Side-chain swaps in a nanobody against a bacterial DUF2017 protein

The target is a bacterial DUF2017 domain-containing protein: MELDEWLADTDALAALDAAYAAAWEATDSELLALCRDRMAMLLRHQPTLDSLTDDDRRELSAWPTSTTLTDVQRAALDFTEQYVVDVSSLTDAHADALRAHLDDSAFATFVNALLVIEQRMSLELVLGGVL

The starting nanobody, numbered sequentially along the chain: QVQLVESGGGSVQPGGSLRLSCVVSGYTLRLYLIGWFRQVPGKGLEWVSGILSLIGITYYADSVKGRFTISQDNAKNTVYLQMNSLKPEDTAMYYCAALARPKKDLEYGPYWGKGTQVTVSS

The two are predicted to dock like this:
């Protein structure tokens, strides 16, 4: 049995689609899109990368030194970077830097959205567009 | 290396319960999908249950819905399959399998356990 057959036409895919849509509705979409795009760069998620301009990729590659990103955008990208690369290295300082800009509800919603986005990307990377 | 070790199999009478465990160990950085398959001798693998590990969405084959429950304990890197109201047709070798990203490697699996036997008979 191919691993793809686990998920095709399952309730899990419908539930994932619903969670994905809800996460984008509940979160600042501009902030989340930056972090989604950086996550795609870190995970080499080609469908997302194909939608980026060369300028977007260049800016996100150099995000720590960008002059066009806001402080909240930088804090969110830093949080996303640690979250994706090694979540065990994510510190209270990373969370606090983002919480300086997001209240408790917005912070929790943003973190949940990162989880949902990564869950979807991971399946797309392995299963090749079943989603 | 990512390793999956099942435990909790055994023999029970019809109507009984068992709890299977799948411990994920090694250099696993990120669990994405963990699931259970079973194989009756002379048959192919049958999908049983799974969990989208980051967001906790669970799903089940129709044959086990309402009787089996999958859950995870991220602190212990362990996934459980609680099997209630067991029937003779649930007799099989049960395997766990996972999609996981070890550190920054691009290989996602699947990774398979060695299996644990479940036998339901009088």
């Amino acid at each position: 049995m191919e691993l793809d057959e686990w998920l095709a036409d399952t309730d899990a895919l419908a539930a994932l689609d619903a969670a994905y849509a809800a996460a984008w509705e509940a979160t600042d979409s501009e902030l989340l899109a930056l972090c989604r795009d950086r996550m795609a760069m870190l995970l080499r998620h080609q469908p997302t990368l194909d939608s980026l301009t060369d300028d977007d990729r260049r800016e996100l590659s150099a995000w720590p030194t960008s002059t066009t990103l806001t402080d909240v955008q930088r804090a969110a990208l830093d949080f996303t970077e640690q979250y994706v690369v090694d979540v065990s290295s994510l510190t209270d300082a990373h969370a606090d830097a983002l919480r300086a800009h997001l209240d408790d509800s917005a912070f929790a919603t943003f973190v949940n959205a990162l989880l949902v986005i990564e869950q979807r990307m991971s399946l797309e990377l392995v299963l090749g567009g079943v989603l | 290396q990512v390793q999956l070790v099942e435990s909790g199999g055994g023999s029970v009478q019809p109507g009984g319960s068992l709890r299977l465990s799948c411990v994920v160990s090694g250099y696993t950085l990120r669990l994405y999908l963990i699931g259970w398959f079973r194989q009756v001798p002379g048959k192919g693998l049958e999908w049983v249950s799974g969990i989208l590990s980051l967001i906790g969405i669970t799903y089940y084959a129709d044959s086990v819905k309402g009787r089996f429950t999958i859950s995870q304990d991220n602190a212990k890197n362990t996934v459980y399959l609680q099997m209630n109201s067991l029937k003779p047709e649930d007799t099989a070798m049960y395997y766990c399998a996972a999609l996981a990203r070890p550190k920054k490697d691009l290989e996602y699996g699947p990774y398979w356990g060695k299996g644990t036997q479940v036998t339901v008979s009088s």

All structures and binding outcomes here are computed, not measured.

The first mutant combines Leu31Ile in CDR1 with Ser53Thr in CDR2. Leu31 has no stable contact, while Ser53 makes a backbone hydrogen bond to target Gln119. Per the model, the pair probably lowers affinity, so the starting design remains the reference. Ile31 still has no partner and Thr53 only grazes Gln119, making the lost bond a plausible cause.

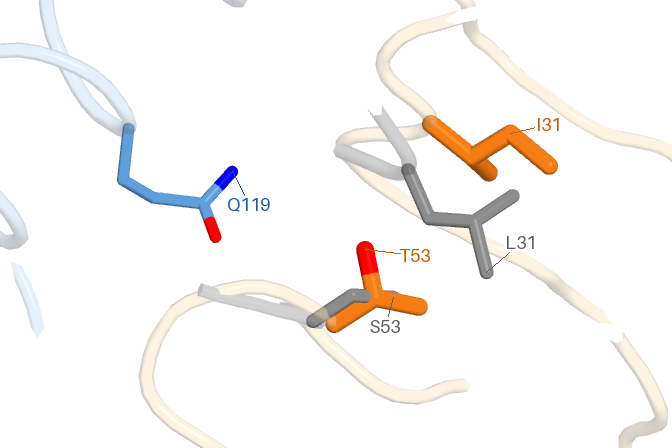
Ser53Thr and Leu31Ile with target Gln119, showing old side chains in gray, new ones in orange and target residues in blue. In every panel, a dashed line is a polar contact in that particular model; the discussion ignores those that don't recur across predictions.

Leu33Phe in CDR1 and Ala97His in CDR3 replace two residues resting against target Trp6. They likely make a far looser binder than the reference. Phe33 finds no lasting contact and His97 merely brushes target Val130, suggesting that the space beside Trp6 cannot take both rings.

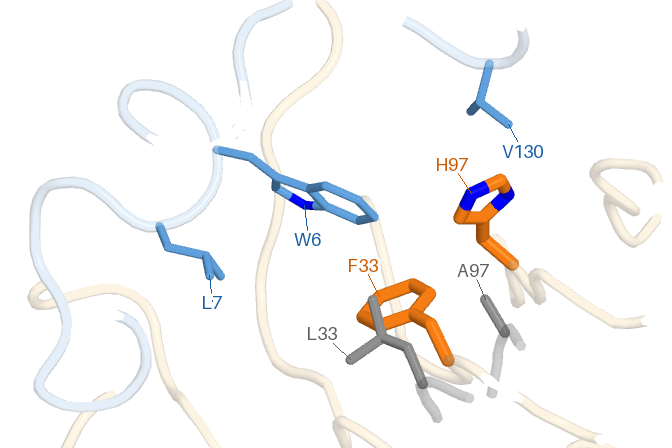
Leu33Phe and Ala97His with target Trp6, Leu7 and Val130.

Ile34Ala in CDR1 and Lys104Gly in CDR3 trim side chains that only skim target Trp6 and Val85, respectively. The predicted outcome is a gain of affinity, and this becomes the reference. Ala34 still skims Trp6, Gly104 has no regular partner, and binder Lys65 loses its salt bridge to target Asp11. These contacts do not explain the gain.

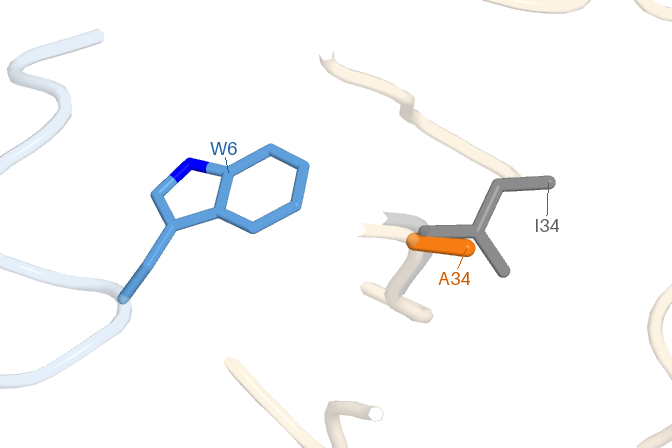
Ile34Ala beside target Trp6.

Tyr32Phe and Leu33Tyr change neighbors in CDR1. Tyr32 hydrogen-bonds to target Glu118, lies against it and Ser122, and makes a backbone bond to Gln119; Leu33 touches target Trp6 and Leu123. According to the model, affinity probably falls sharply. No reliable pose emerges, so a crowded tyrosine at 33 is only a guess at the cause.

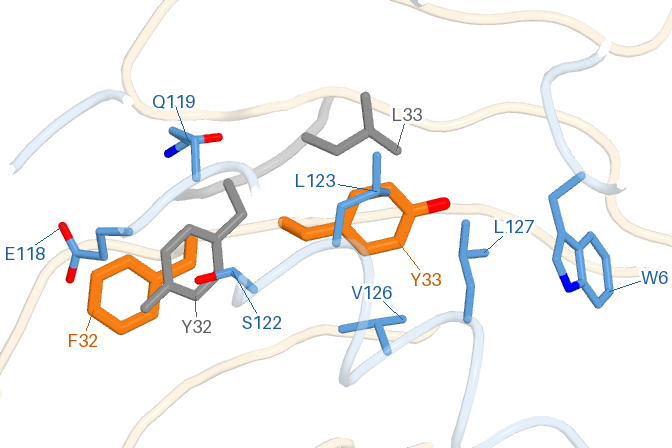
Tyr32Phe and Leu33Tyr with target Trp6, Glu118, Ser122 and Leu123.

Next come Tyr59Asn in CDR2 and Leu106Ile in CDR3. Tyr59 bonds to the backbone of target Trp6 and covers Trp6, Leu7, Thr10 and Ala12, while Leu106 meets target Leu43 and Arg44. This mutant likely binds much more loosely than the reference. It cannot be placed with confidence, though a small, polar asparagine would presumably struggle to cover the same patch.

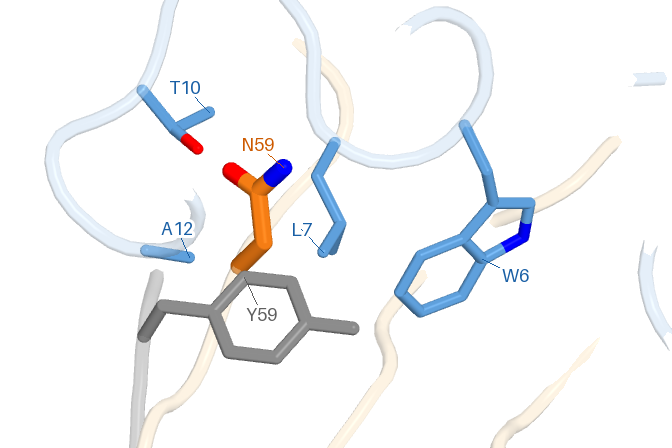
Tyr59Asn with target Trp6, Leu7, Thr10 and Ala12.

Tyr32Phe returns with Leu54Gln in CDR2. Both old residues touch target Glu118 and make backbone bonds to Gln119. The prediction is a loss of affinity. Phe32 lacks the hydroxyl for bonding to Glu118, and Gln54 keeps Gln119 but leaves Glu118. Either change could be responsible, even though binder Tyr108 picks up a bond to that glutamate.

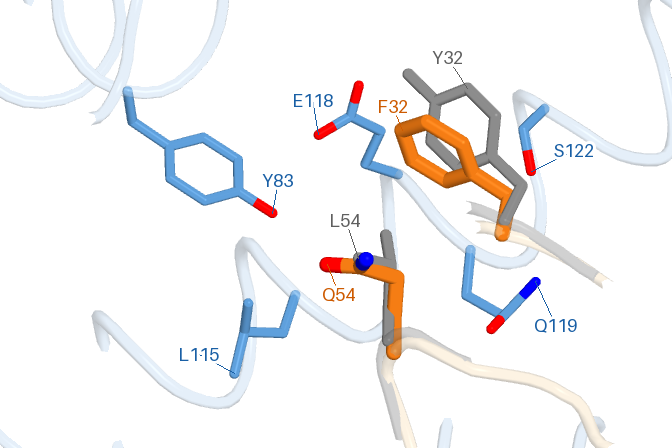
Tyr32Phe and Leu54Gln with target Glu118, Gln119 and Ser122.

Tyr32Ile removes the same tyrosine, while Leu99Tyr in CDR3 replaces a leucine touching target Leu3 and Val126. Per the model, the pair probably boosts affinity, and both swaps join the reference. Ile32 gives up target Glu118 but keeps Ser122 and the Gln119 bond, Tyr99 spans target Trp6 and Val126, and binder Ile55 gains a backbone bond to Gln119. Aromatic packing on Trp6 may help, but the two swaps' effects cannot be separated.

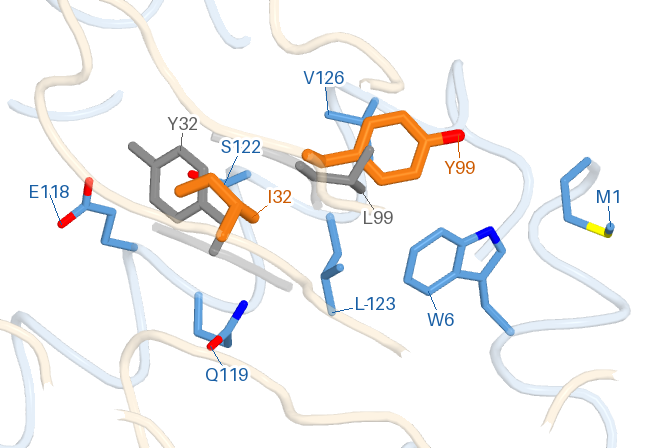
Tyr32Ile and Leu99Tyr with target Trp6, Glu118, Ser122 and Val126.

Ile55His and Tyr59Phe both sit in CDR2. Ile55 nestles against target Leu115, Val116 and Gln119, and Tyr59 holds the Trp6 patch. The result is likely a far looser binder, and it has no dependable pose. A polar ring on a greasy surface could be to blame, as could removing the hydroxyl that bonds to the Trp6 backbone.

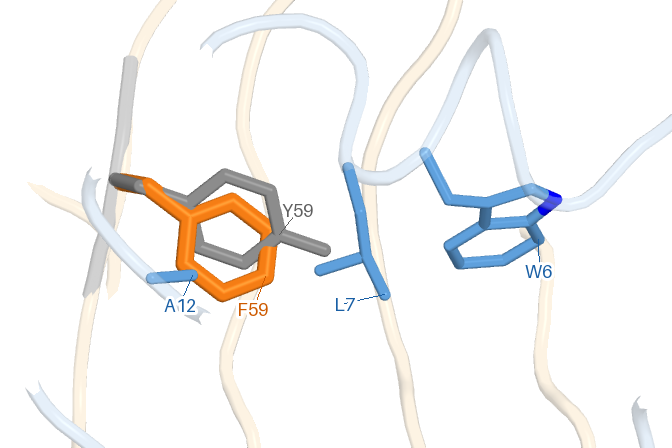
Tyr59Phe laid onto the earlier pose, with target Trp6, Leu7 and Ala12.

Leu33Tyr and Ala97Gly enlarge one partner of target Trp6 and shrink another; Leu33 also touches target Leu123. The predicted outcome is a large loss of affinity. The pose shifts, Tyr33 lands on target Val126 and Val130, and Gly97 has no stable contact. Every mutant with a ring at 33 fares badly, hinting at a size limit, although each carries a second swap.

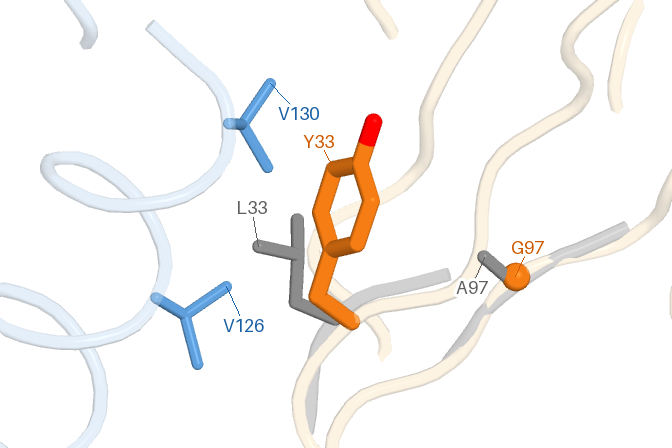
Leu33Tyr and Ala97Gly with target Val126 and Val130, the old binder laid onto the new pose.

Ile32Phe and Leu54Gln replace residues lying on target Ser122 and on Glu118 and Gln119, respectively. The model says they probably lower affinity. Phe32 adds target Leu123 and Val126, and Gln54 bonds to target Tyr83 and Glu118, but binder Ile55 loses its Gln119 bond. The new hydrogen bonds may not repay the cost of taking glutamine out of water.

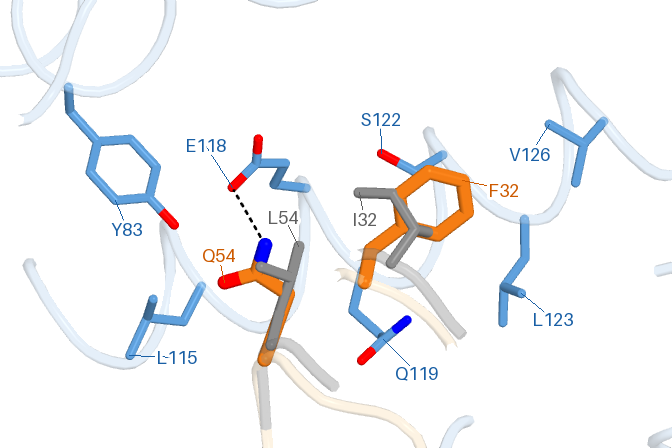
Ile32Phe and Leu54Gln with target Tyr83, Glu118, Leu123 and Val126.

Leu54Arg changes only the leucine on target Glu118 and Gln119. It likely leaves the binder looser than the reference. Arg54 keeps those contacts and adds a salt bridge to Glu118, while binder Leu29 leaves target Asp86. Binder Arg30 and Arg101 already pair with that glutamate, so a third charge may offer less than leucine's nonpolar fit.

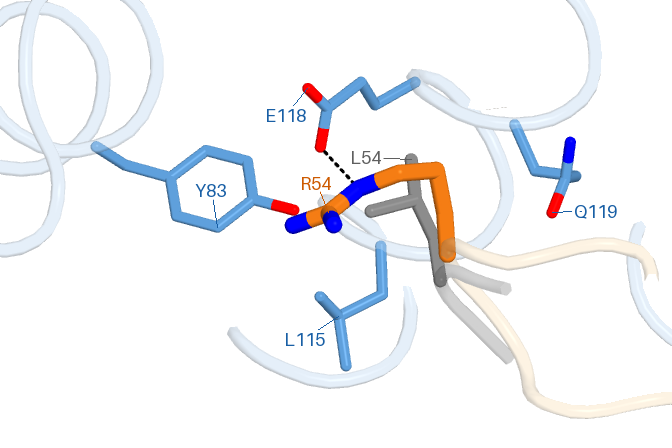
Leu54Arg with target Tyr83, Leu115, Glu118 and Gln119.

Tyr99Phe takes the hydroxyl off the ring touching target Trp6 and Val126. Essentially no change in affinity is predicted, and Tyr99 stays. Phe99 keeps both partners and adds target Leu3 and Leu127, so the hydroxyl appears dispensable.

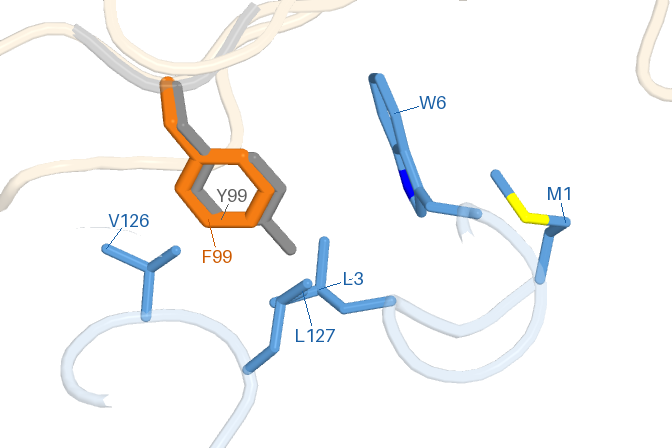
Tyr99Phe with target Leu3, Trp6, Val126 and Leu127.

Leu54Trp puts an indole where leucine meets target Glu118 and Gln119. Per the model, it probably cuts affinity severely. Trp54 lies on target Leu115 and Gln119, but the backbone bonds from binder positions 54 and 32 to Gln119 vanish, and binder Leu52 leaves target Leu16 and Gln119. The bulk seems to unseat the surrounding loops.

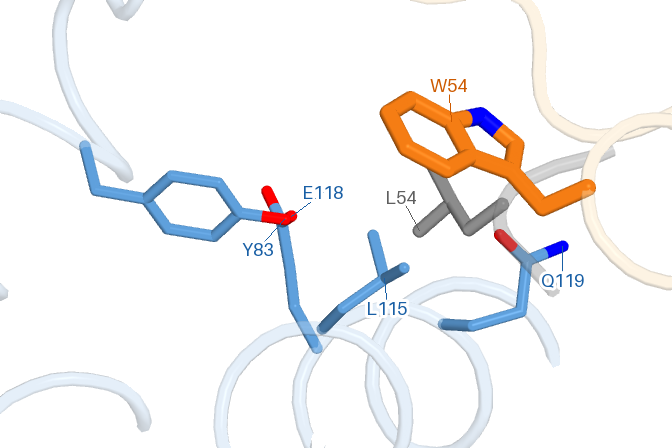
Leu54Trp with target Tyr83, Leu115, Glu118 and Gln119.

Ser53Tyr replaces a serine whose only contact is its backbone bond to target Gln119. The binder is likely neither tighter nor looser, so Ser53 stays. Tyr53 keeps that bond and adds nothing, suggesting that its ring points away from the target.

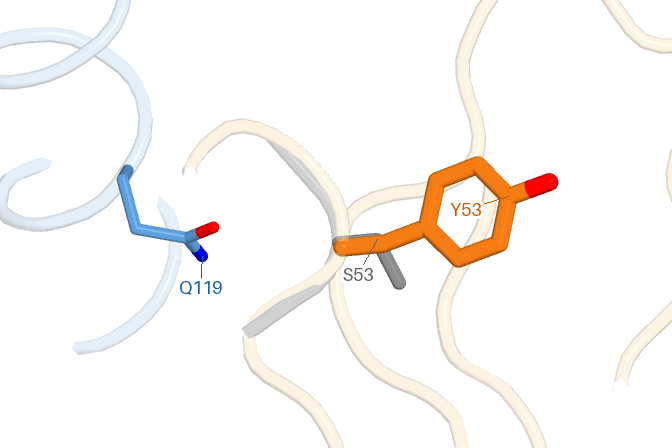
Ser53Tyr beside target Gln119.

Tyr99Lys exchanges the ring on target Trp6 and Val126 for a flexible, charged chain. The computed outcome is a loss of affinity. Lys99 touches target Leu3 and Val126 and bonds to the latter's backbone, but both it and binder Ala97 lose Trp6. Since phenylalanine is tolerated, a ring against Trp6 is probably what matters.

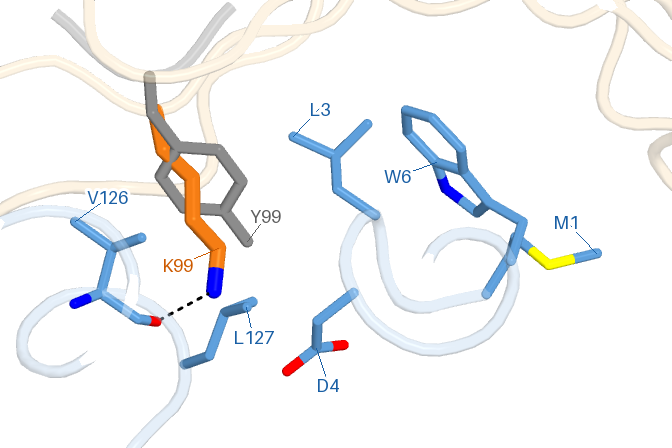
Tyr99Lys with target Leu3, Trp6 and Val126.

Pro110Leu changes a CDR3 residue with no persistent contact in the reference. According to the model, it probably raises affinity, and it is carried forward. Leu110 only brushes target Trp6, but binder Tyr108 gains target Ser122 and a bond to Glu118, and binder Ile32 reaches target Val126, while some contacts elsewhere lapse. The benefit may be indirect, with the loop settling differently once proline's constraint is gone.

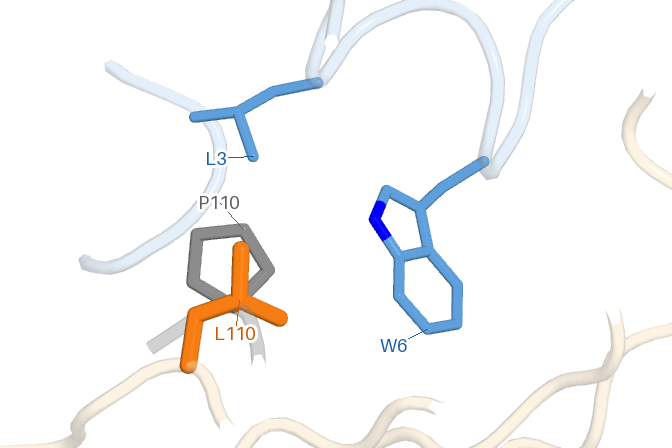
Pro110Leu with target Leu3 and Trp6.

Leu52Thr in CDR2 comes with Tyr108Leu in CDR3. Leu52 touches target Leu16, Gln119 and Leu123; Tyr108 bonds to target Glu118 and covers Ser122, Leu125 and Val126. The pair likely makes a much looser binder. Thr52 scarcely reaches Gln119 and Leu123, Leu108 keeps only Val126, and binder Ser53 loses its Gln119 bond. Both smaller side chains plausibly leave the target helix less well covered.

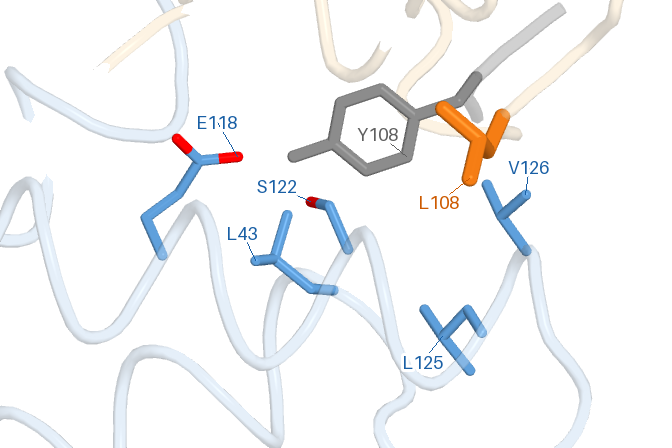
Tyr108Leu with target Glu118, Ser122, Leu125 and Val126.

The best design carries Tyr32Ile, Ile34Ala, Leu99Tyr, Lys104Gly and Pro110Leu. Its interface is confidently modelled, and it is predicted to bind far better than the start.

Its sequence: QVQLVESGGGSVQPGGSLRLSCVVSGYTLRLILAGWFRQVPGKGLEWVSGILSLIGITYYADSVKGRFTISQDNAKNTVYLQMNSLKPEDTAMYYCAAYARPKGDLEYGLYWGKGTQVTVSS

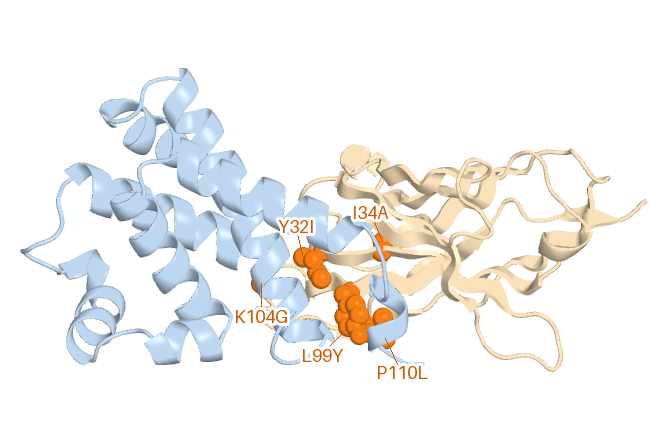
The whole final complex, target pale blue and binder pale orange, with side chains that differ from the start as orange spheres.

The predictions favor a binder that grips target Gln119 through backbone bonds from positions 32, 53, 54 and 55, with aliphatic side chains at 52, 54 and 55. Around target Trp6, they favor binder Leu33, a small Ala97, Tyr59 with its hydroxyl, and tyrosine or phenylalanine at 99. Binder Arg30, Arg101 and Tyr108 engage target Glu118, Tyr108 also covers the helix out to Val126, and leucine is preferred over proline at binder position 110.

The clearest things to avoid, from single swaps, are arginine or tryptophan at 54 and lysine at 99. Paired swaps also argue, less directly, against rings at 33, polar residues at 52, 54 and 55, and replacing Ala97, Tyr59 or Tyr108. In these predictions, an extra hydrogen bond or salt bridge does not make up for giving up a well-fitted hydrophobic side chain.